The target is the bacterial ribonuclease VapC, a member of a family best known as the toxins of toxin–antitoxin systems. The site considered here spans two helical regions, one carrying L14, R22, L25 and A26 and the other K63, D66, L67 and S70. It also takes in the strand residue I34 and loop residues including E17, L28 to H32, and P72.

Target sequence: MATYLLDTTVFSLLVKEHPGVRAGLATLELTHRIVICTVVRGEVLYGLELMARGKKRQDLETKIMDLFSSLPCEPIPENAGDHYARIKRETERRGARLDENDLWIAATAVSLGAILVTTDSDFQRVLGLKMENWL

The starting design is a minibinder of 74 residues that meets this site with its third and fourth helices and adjoining loops.

Starting sequence: MTKKEKARSALRRLRKILPPDSPEFRELARLLREYARKKDPTTVLMRIRQLLSRVAVSHPGDIDELDSIFRRLA

In silico complex, binder last:
Amino acid sequence: MATYLLDTTVFSLLVKEHPGVRAGLATLELTHRIVICTVVRGEVLYGLELMARGKKRQDLETKIMDLFSSLPCEPIPENAGDHYARIKRETERRGARLDENDLWIAATAVSLGAILVTTDSDFQRVLGLKMENWL
Amino acid sequence: MTKKEKARSALRRLRKILPPDSPEFRELARLLREYARKKDPTTVLMRIRQLLSRVAVSHPGDIDELDSIFRRLA
Repeated sequence: MATYLLDTTVFSLLVKEHPGVRAGLATLELTHRIVICTVVRGEVLYGLELMARGKKRQDLETKIMDLFSSLPCEPIPENAGDHYARIKRETERRGARLDENDLWIAATAVSLGAILVTTDSDFQRVLGLKMENWL
Repeated sequence: MTKKEKARSALRRLRKILPPDSPEFRELARLLREYARKKDPTTVLMRIRQLLSRVAVSHPGDIDELDSIFRRLA
């Protein structure tokens, strides 16, 4: 049973009805898990916090919260700390540093044995990370 | 096919798997009606997927049919 972890960009594209992301979802089996993680949820909600109050923000918030109810949110597992340390050092040495949030997203994906769904090719250099780009 | 036609086809196929008076069938029917009406059905599709995934756990002999049903909606 495979687990697919959506990064923040892919989740945002899902909110926007991106046809490539919808097509990617259609290729998965129903037994496959589709999840987000704590860091992705935080980044999405922070994006809402930056919006001016009003109908547009409220409508978007309603859609986001509905999607959250359909997608499990995985916490950062204890052993993701081990993976974070390794990944951070590896990417520093390769000159392809990930920002801190991306490091934790990658570490969570590795810890879960999940396939990270992302459009960012910088993740290709993370040893032990399975990834797909649905675009 | 239109979304309305896709929803009707999905209900017809689901009726062969789930009793019409079951909670799962009633909720799927409600969600499929919503899917047919919405211009932007992504949230409804994810709720449909979540429920179909639960049905697949309890009906393992129907997994391929349930996958096919969802694929045609998405």

Every structure and binding outcome described here is computed, and none is measured. Each candidate is built on, and compared with, the best design so far, called the working design.

The first candidate combines D40L, I63V and A74K in the binder and is predicted to weaken binding greatly. Binder D40 lies against target E17 and forms a salt bridge with target K63, whereas leucine loses the bridge and only grazes E17. The shorter V63 nearly loses touch with target T31, although K74 adds a hydrogen bond to the backbone of target A26. The losses may outweigh that gain, but no single substitution can be blamed.

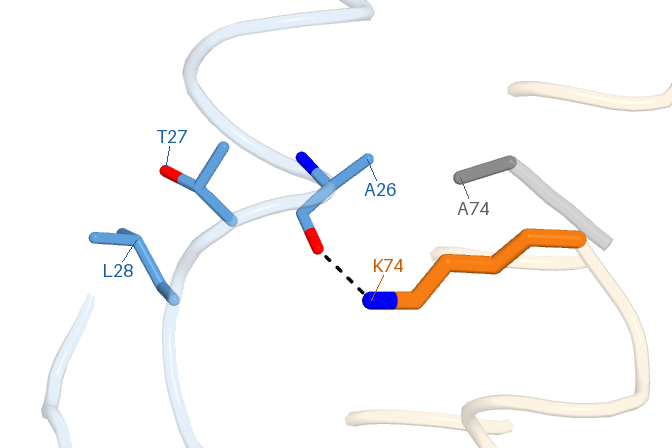
A74K beside target A26, T27 and L28, with the old side chain in gray, the new one in orange and target residues in blue. Each close-up shows one of several predicted models, with close polar atoms joined by dashes; the text follows the consensus of the predictions, so the two can differ.

Introduced into the binder, Q50Y improves the predicted affinity. The glutamine, on the third helix, hydrogen-bonds to the backbone of target S69 and rests against S70. Tyrosine gives up the bond but extends the packing to target P72. Aromatic rings sit well against proline, which plausibly explains the gain. Q50Y enters the working design.

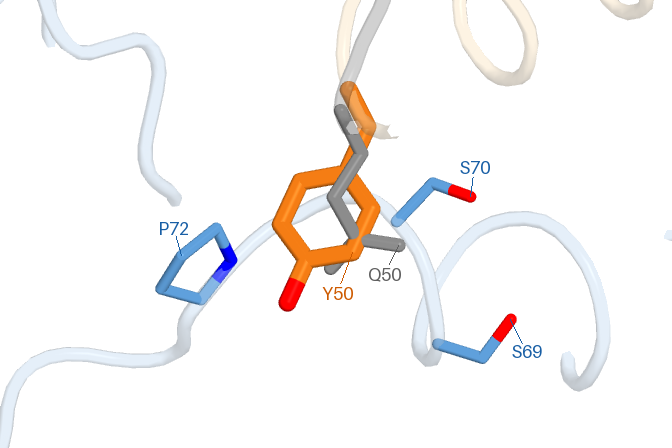
Q50Y with target S69, S70 and P72.

The modelled effect of F70W is to reduce binding. Both rings, on the binder's fourth helix, lie against target L25 and L30, and tryptophan adds a hydrogen bond to the backbone of L28. Binder T42 loses contact with target V21, but the contacts offer no clear explanation, and phenylalanine stays.

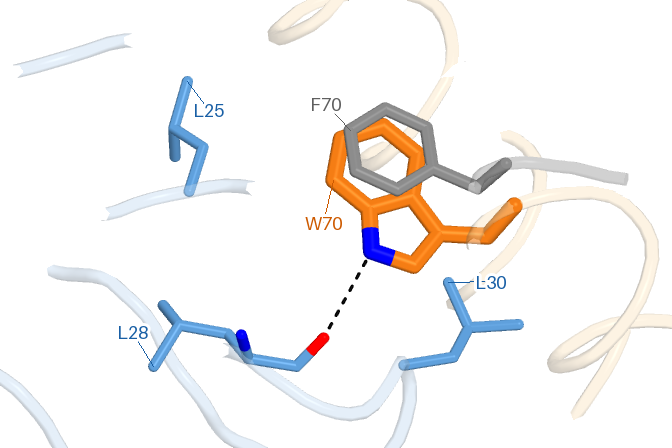
F70W with target L25, L28 and L30.

On the next prediction, D67N would make binding stronger. Aspartate and asparagine at this fourth-helix position both touch target L30 and hydrogen-bond to its backbone. The neutral amide also bonds to target E29, while binder R71 gains a salt bridge to the same glutamate. Removing a negative charge near an acidic loop is the likely benefit, and D67N joins Q50Y in the working design.

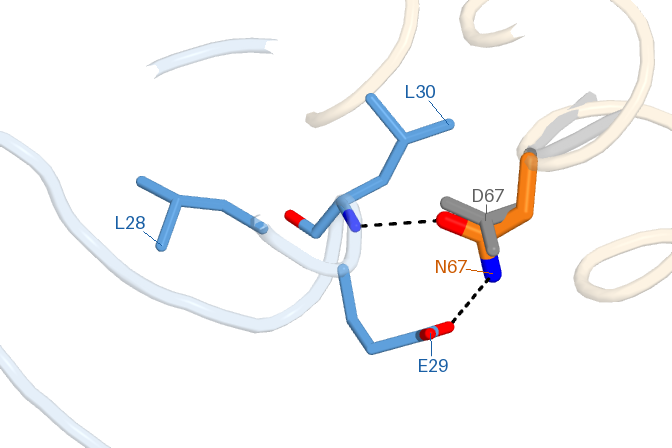
D67N with target L28, E29 and L30.

After T42N, T43E and R49Y together, the binder is expected to hold the target far more loosely than the working design does. The two threonines, near the start of the third helix, hydrogen-bond to target E17, and neither replacement does. N42 turns to target H18 and R22, while E43 brings its negative charge close to target D66. Y49 preserves the arginine's contacts, so suspicion falls on the threonine substitutions, though neither is isolated.

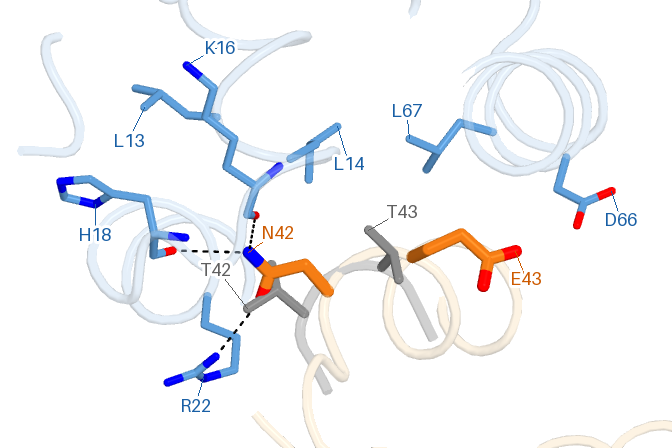
T42N and T43E with target residues including L14, H18, R22, D66 and L67.

The combination of T43A, R47K and F70Y greatly weakens the computed interaction. Binder T43 fits among target L14, E17, K63 and L67, whereas alanine merely brushes L67 and loses the hydrogen bonds to E17. K47 gains a salt bridge to target D66, and Y70 keeps target L30 but loses L25. Either loss could contribute, and the set is discarded.

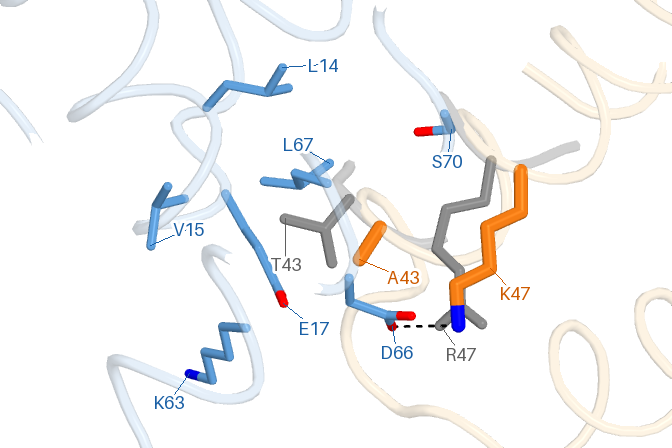
T43A and R47K with target residues including L14, E17, K63, D66 and L67.

T43P in the binder is predicted to weaken binding. Proline still touches target K63 and L67, but it has neither a hydroxyl nor a backbone NH, and the hydrogen bonds to E17 disappear. Binder T42 also loses part of its hold on E17. This single substitution suggests that packing at position 43 cannot replace the threonine's polar contacts.

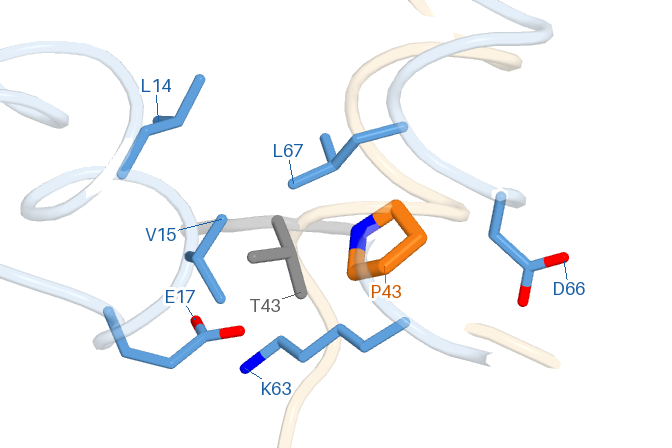
T43P with target residues including L14, E17, K63 and L67.

Introduced together, R47K, R71Y and A74Q severely compromise the predicted affinity. K47 again pairs with target D66, and Q74 lies against target A26 as alanine does. Y71, however, gives up the salt bridge to target E29 and finds no stable partner, while binder T42 loses its hydrogen bonds to target E17. The candidate does not reveal which substitution is responsible.

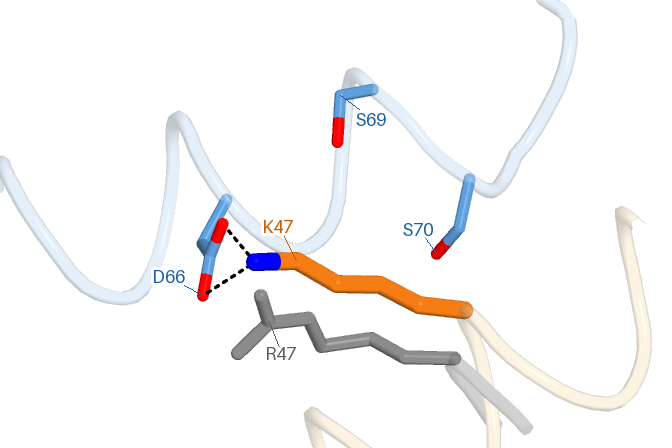
R47K with target D66, S69 and S70.

Taken alone, R47K leaves modelled binding essentially as it was. The arginine, on the third helix, only skims target D66 and S70, and lysine forms a salt bridge with D66. The bridge brings no evident net benefit, perhaps because water competes for both charges. R47 is retained, and the other substitutions become the likelier causes of the losses in the two combinations containing R47K.

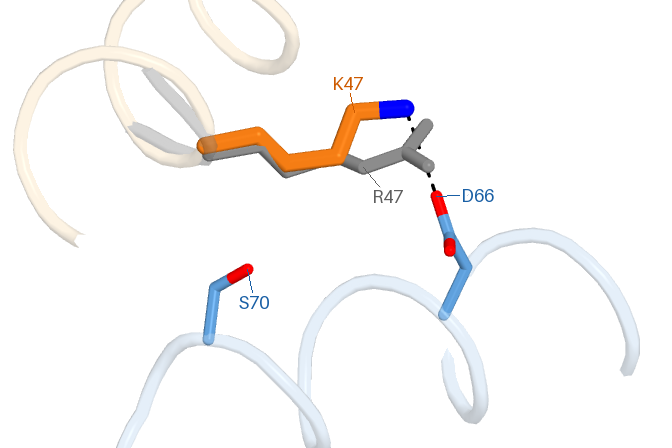
R47K with target D66 and S70.

According to the model, T42F would make binding weaker. The threonine hydrogen-bonds to target E17 and nestles against V21 and R22. Phenylalanine touches L14 and R22 but makes none of those bonds, and binder T43 loses its backbone hydrogen bond to E17 as well. A bulky ring appears to disturb the close approach that both threonines need.

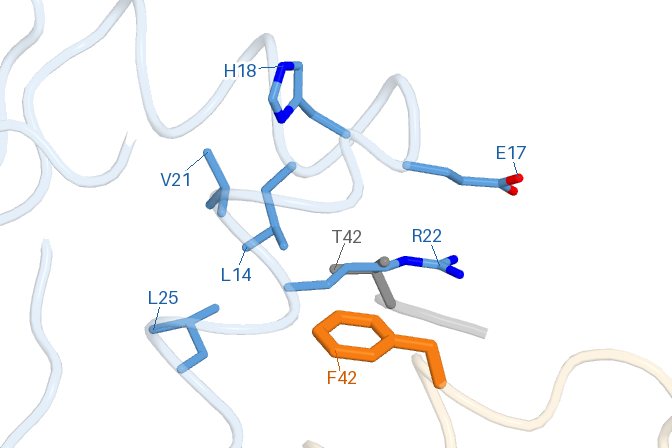
T42F with target residues including L14, E17, V21 and R22.

With R49Y, S53I and R71I, the binder is expected to hold the target far more loosely. In the working design, R49 hydrogen-bonds to the backbone of target E29 and H32, S53 touches target L30, and R71 pairs with E29. All three become more hydrophobic at once, but the candidate yields no reliable bound structure, so its contacts cannot explain the loss.

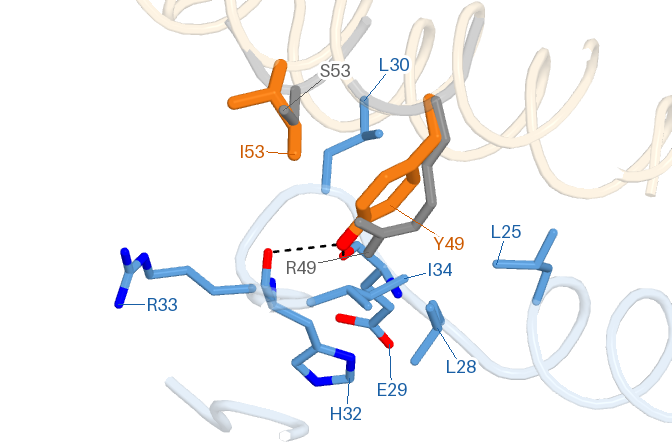
R49Y and S53I with target residues including E29, L30, H32 and I34.

The substitution A74E greatly weakens the predicted interaction. This is the binder's last residue, and it rests against target A26 before and after, so the local contact does not account for the result. Farther away, binder T42 and T43 lose contacts with target E17, V21 and L14. Added bulk or charge at the terminus may shift the whole binder, and alanine stays.

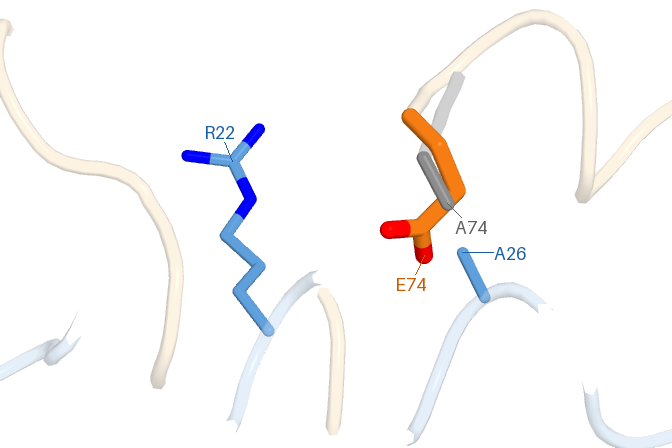
A74E with target R22 and A26.

R49Q in the binder weakens computed binding. Glutamine keeps the packing against target L30 and I34 but loses the hydrogen bonds to the backbone of E29 and H32. The shorter side chain seems to engage less of this loop while offering nothing in exchange.

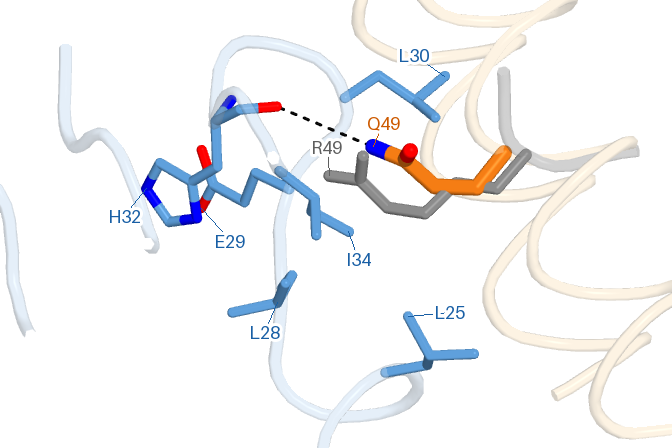
R49Q with target residues including E29, L30, H32 and I34.

Introduced as a set, L45Q, R49F and R71N lower the predicted affinity. Q45 touches target R22 as leucine does. F49 trades the arginine's hydrogen bonds for broad packing against target L28, E29, L30, H32 and I34, while N71 loses the salt bridge to E29. The individual effects cannot be separated, and the working design is unchanged.

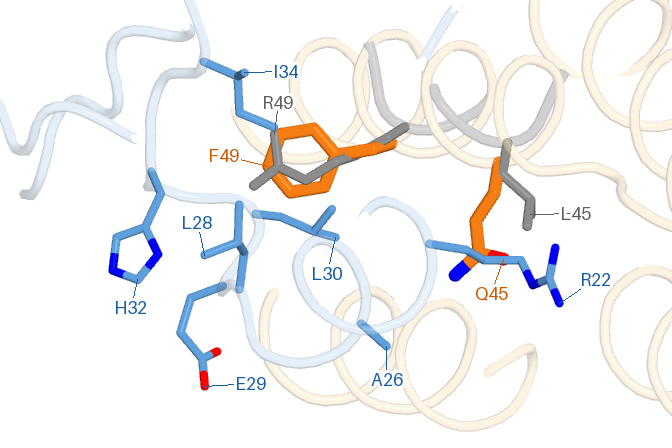
R49F and L45Q with target residues including R22, L28, L30, H32 and I34.

The modelled effect of D40E, R49F and F70W together is to strengthen binding. Binder D40 touches only target E17, whereas the longer glutamate also reaches P19 and forms a salt bridge with R22. Binder K38 gains a salt bridge to E17. F49 again spreads across the target loop and I34, and W70 adds its bond to the backbone of target L28 while keeping L25 and L30, although binder N67 loses contact with E29. Since F70W alone is unfavorable on an earlier background, its effect may depend on its neighbors or be outweighed here. No one substitution can take the credit, and all three enter the working design.

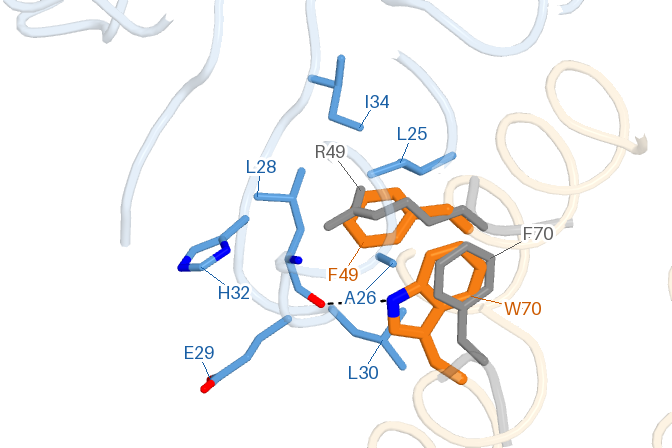
R49F and F70W with target residues including L25, L28, L30, H32 and I34.

On this model, L66K would make binding weaker. Leucine and lysine at this fourth-helix position each make only marginal contact with target L30, so the contacts leave the result unexplained. The leucine may support the binder's own packing, and it is retained.

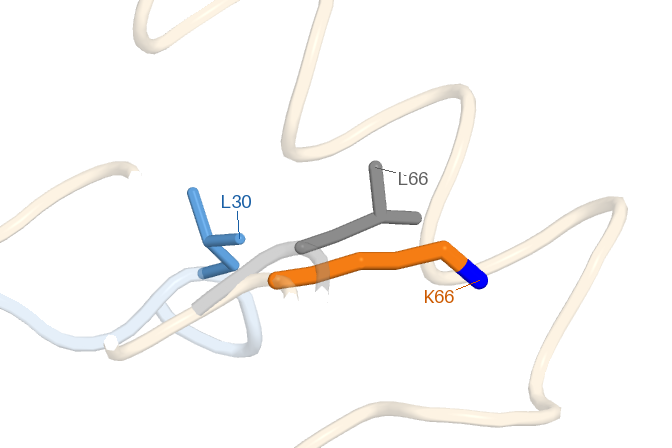
L66K with target L30.

After T43N, the binder is predicted to hold the target more loosely than the working design does. Asparagine lies against target D66 and L67, giving up the threonine's contact with L14 and its hydrogen bonds to E17. The salt bridge from binder K38 to E17 also disappears, and binder E40 moves toward target K63. Polarity alone seems insufficient here, and the threonine's compact, branched shape probably matters too.

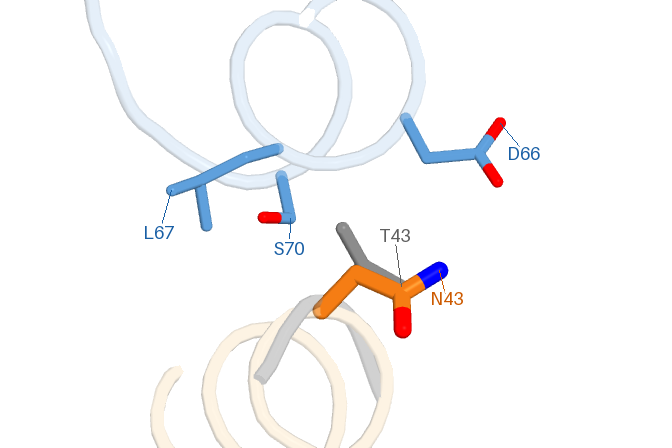
T43N with target D66, L67 and S70, the old binder laid onto the new pose.

The best design overall carries D40E, R49F, Q50Y, D67N and F70W. It is predicted to bind far better than the starting design, and its interface is modelled with confidence.

Final sequence: MTKKEKARSALRRLRKILPPDSPEFRELARLLREYARKKEPTTVLMRIFYLLSRVAVSHPGDIDELNSIWRRLA

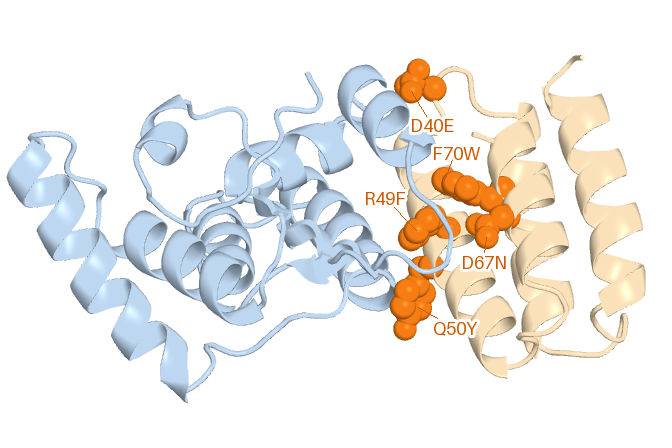
The whole final complex, with the target in pale blue, the binder in pale orange and the side chains that differ from the start as orange spheres.

For this target, the predictions favor a polar anchor at one end of a largely hydrophobic interface. The anchor is threonine at binder positions 42 and 43, hydrogen-bonded to target E17 and flanked in the final design by the salt bridges of K38 and E40. The hydrophobic part comprises binder M46, F49, L52 and W70, which between them cover target L14, L25, L30 and I34. The support for E40, F49 and W70 applies only to their combination. Single substitutions favor an aromatic side chain at binder position 50, against target P72, and a neutral amide at position 67, beside target E29 and L30.

The same predictions argue against replacing either threonine, shortening position 49 to glutamine, putting lysine at 66 or putting glutamate at 74, where alanine remains the best supported choice. Every candidate that replaces binder R71 also fares worse, although that change is never tested alone. An added hydrogen bond or salt bridge does not by itself ensure better predicted binding, and it should be weighed against what the rest of the interface loses, particularly around target E17.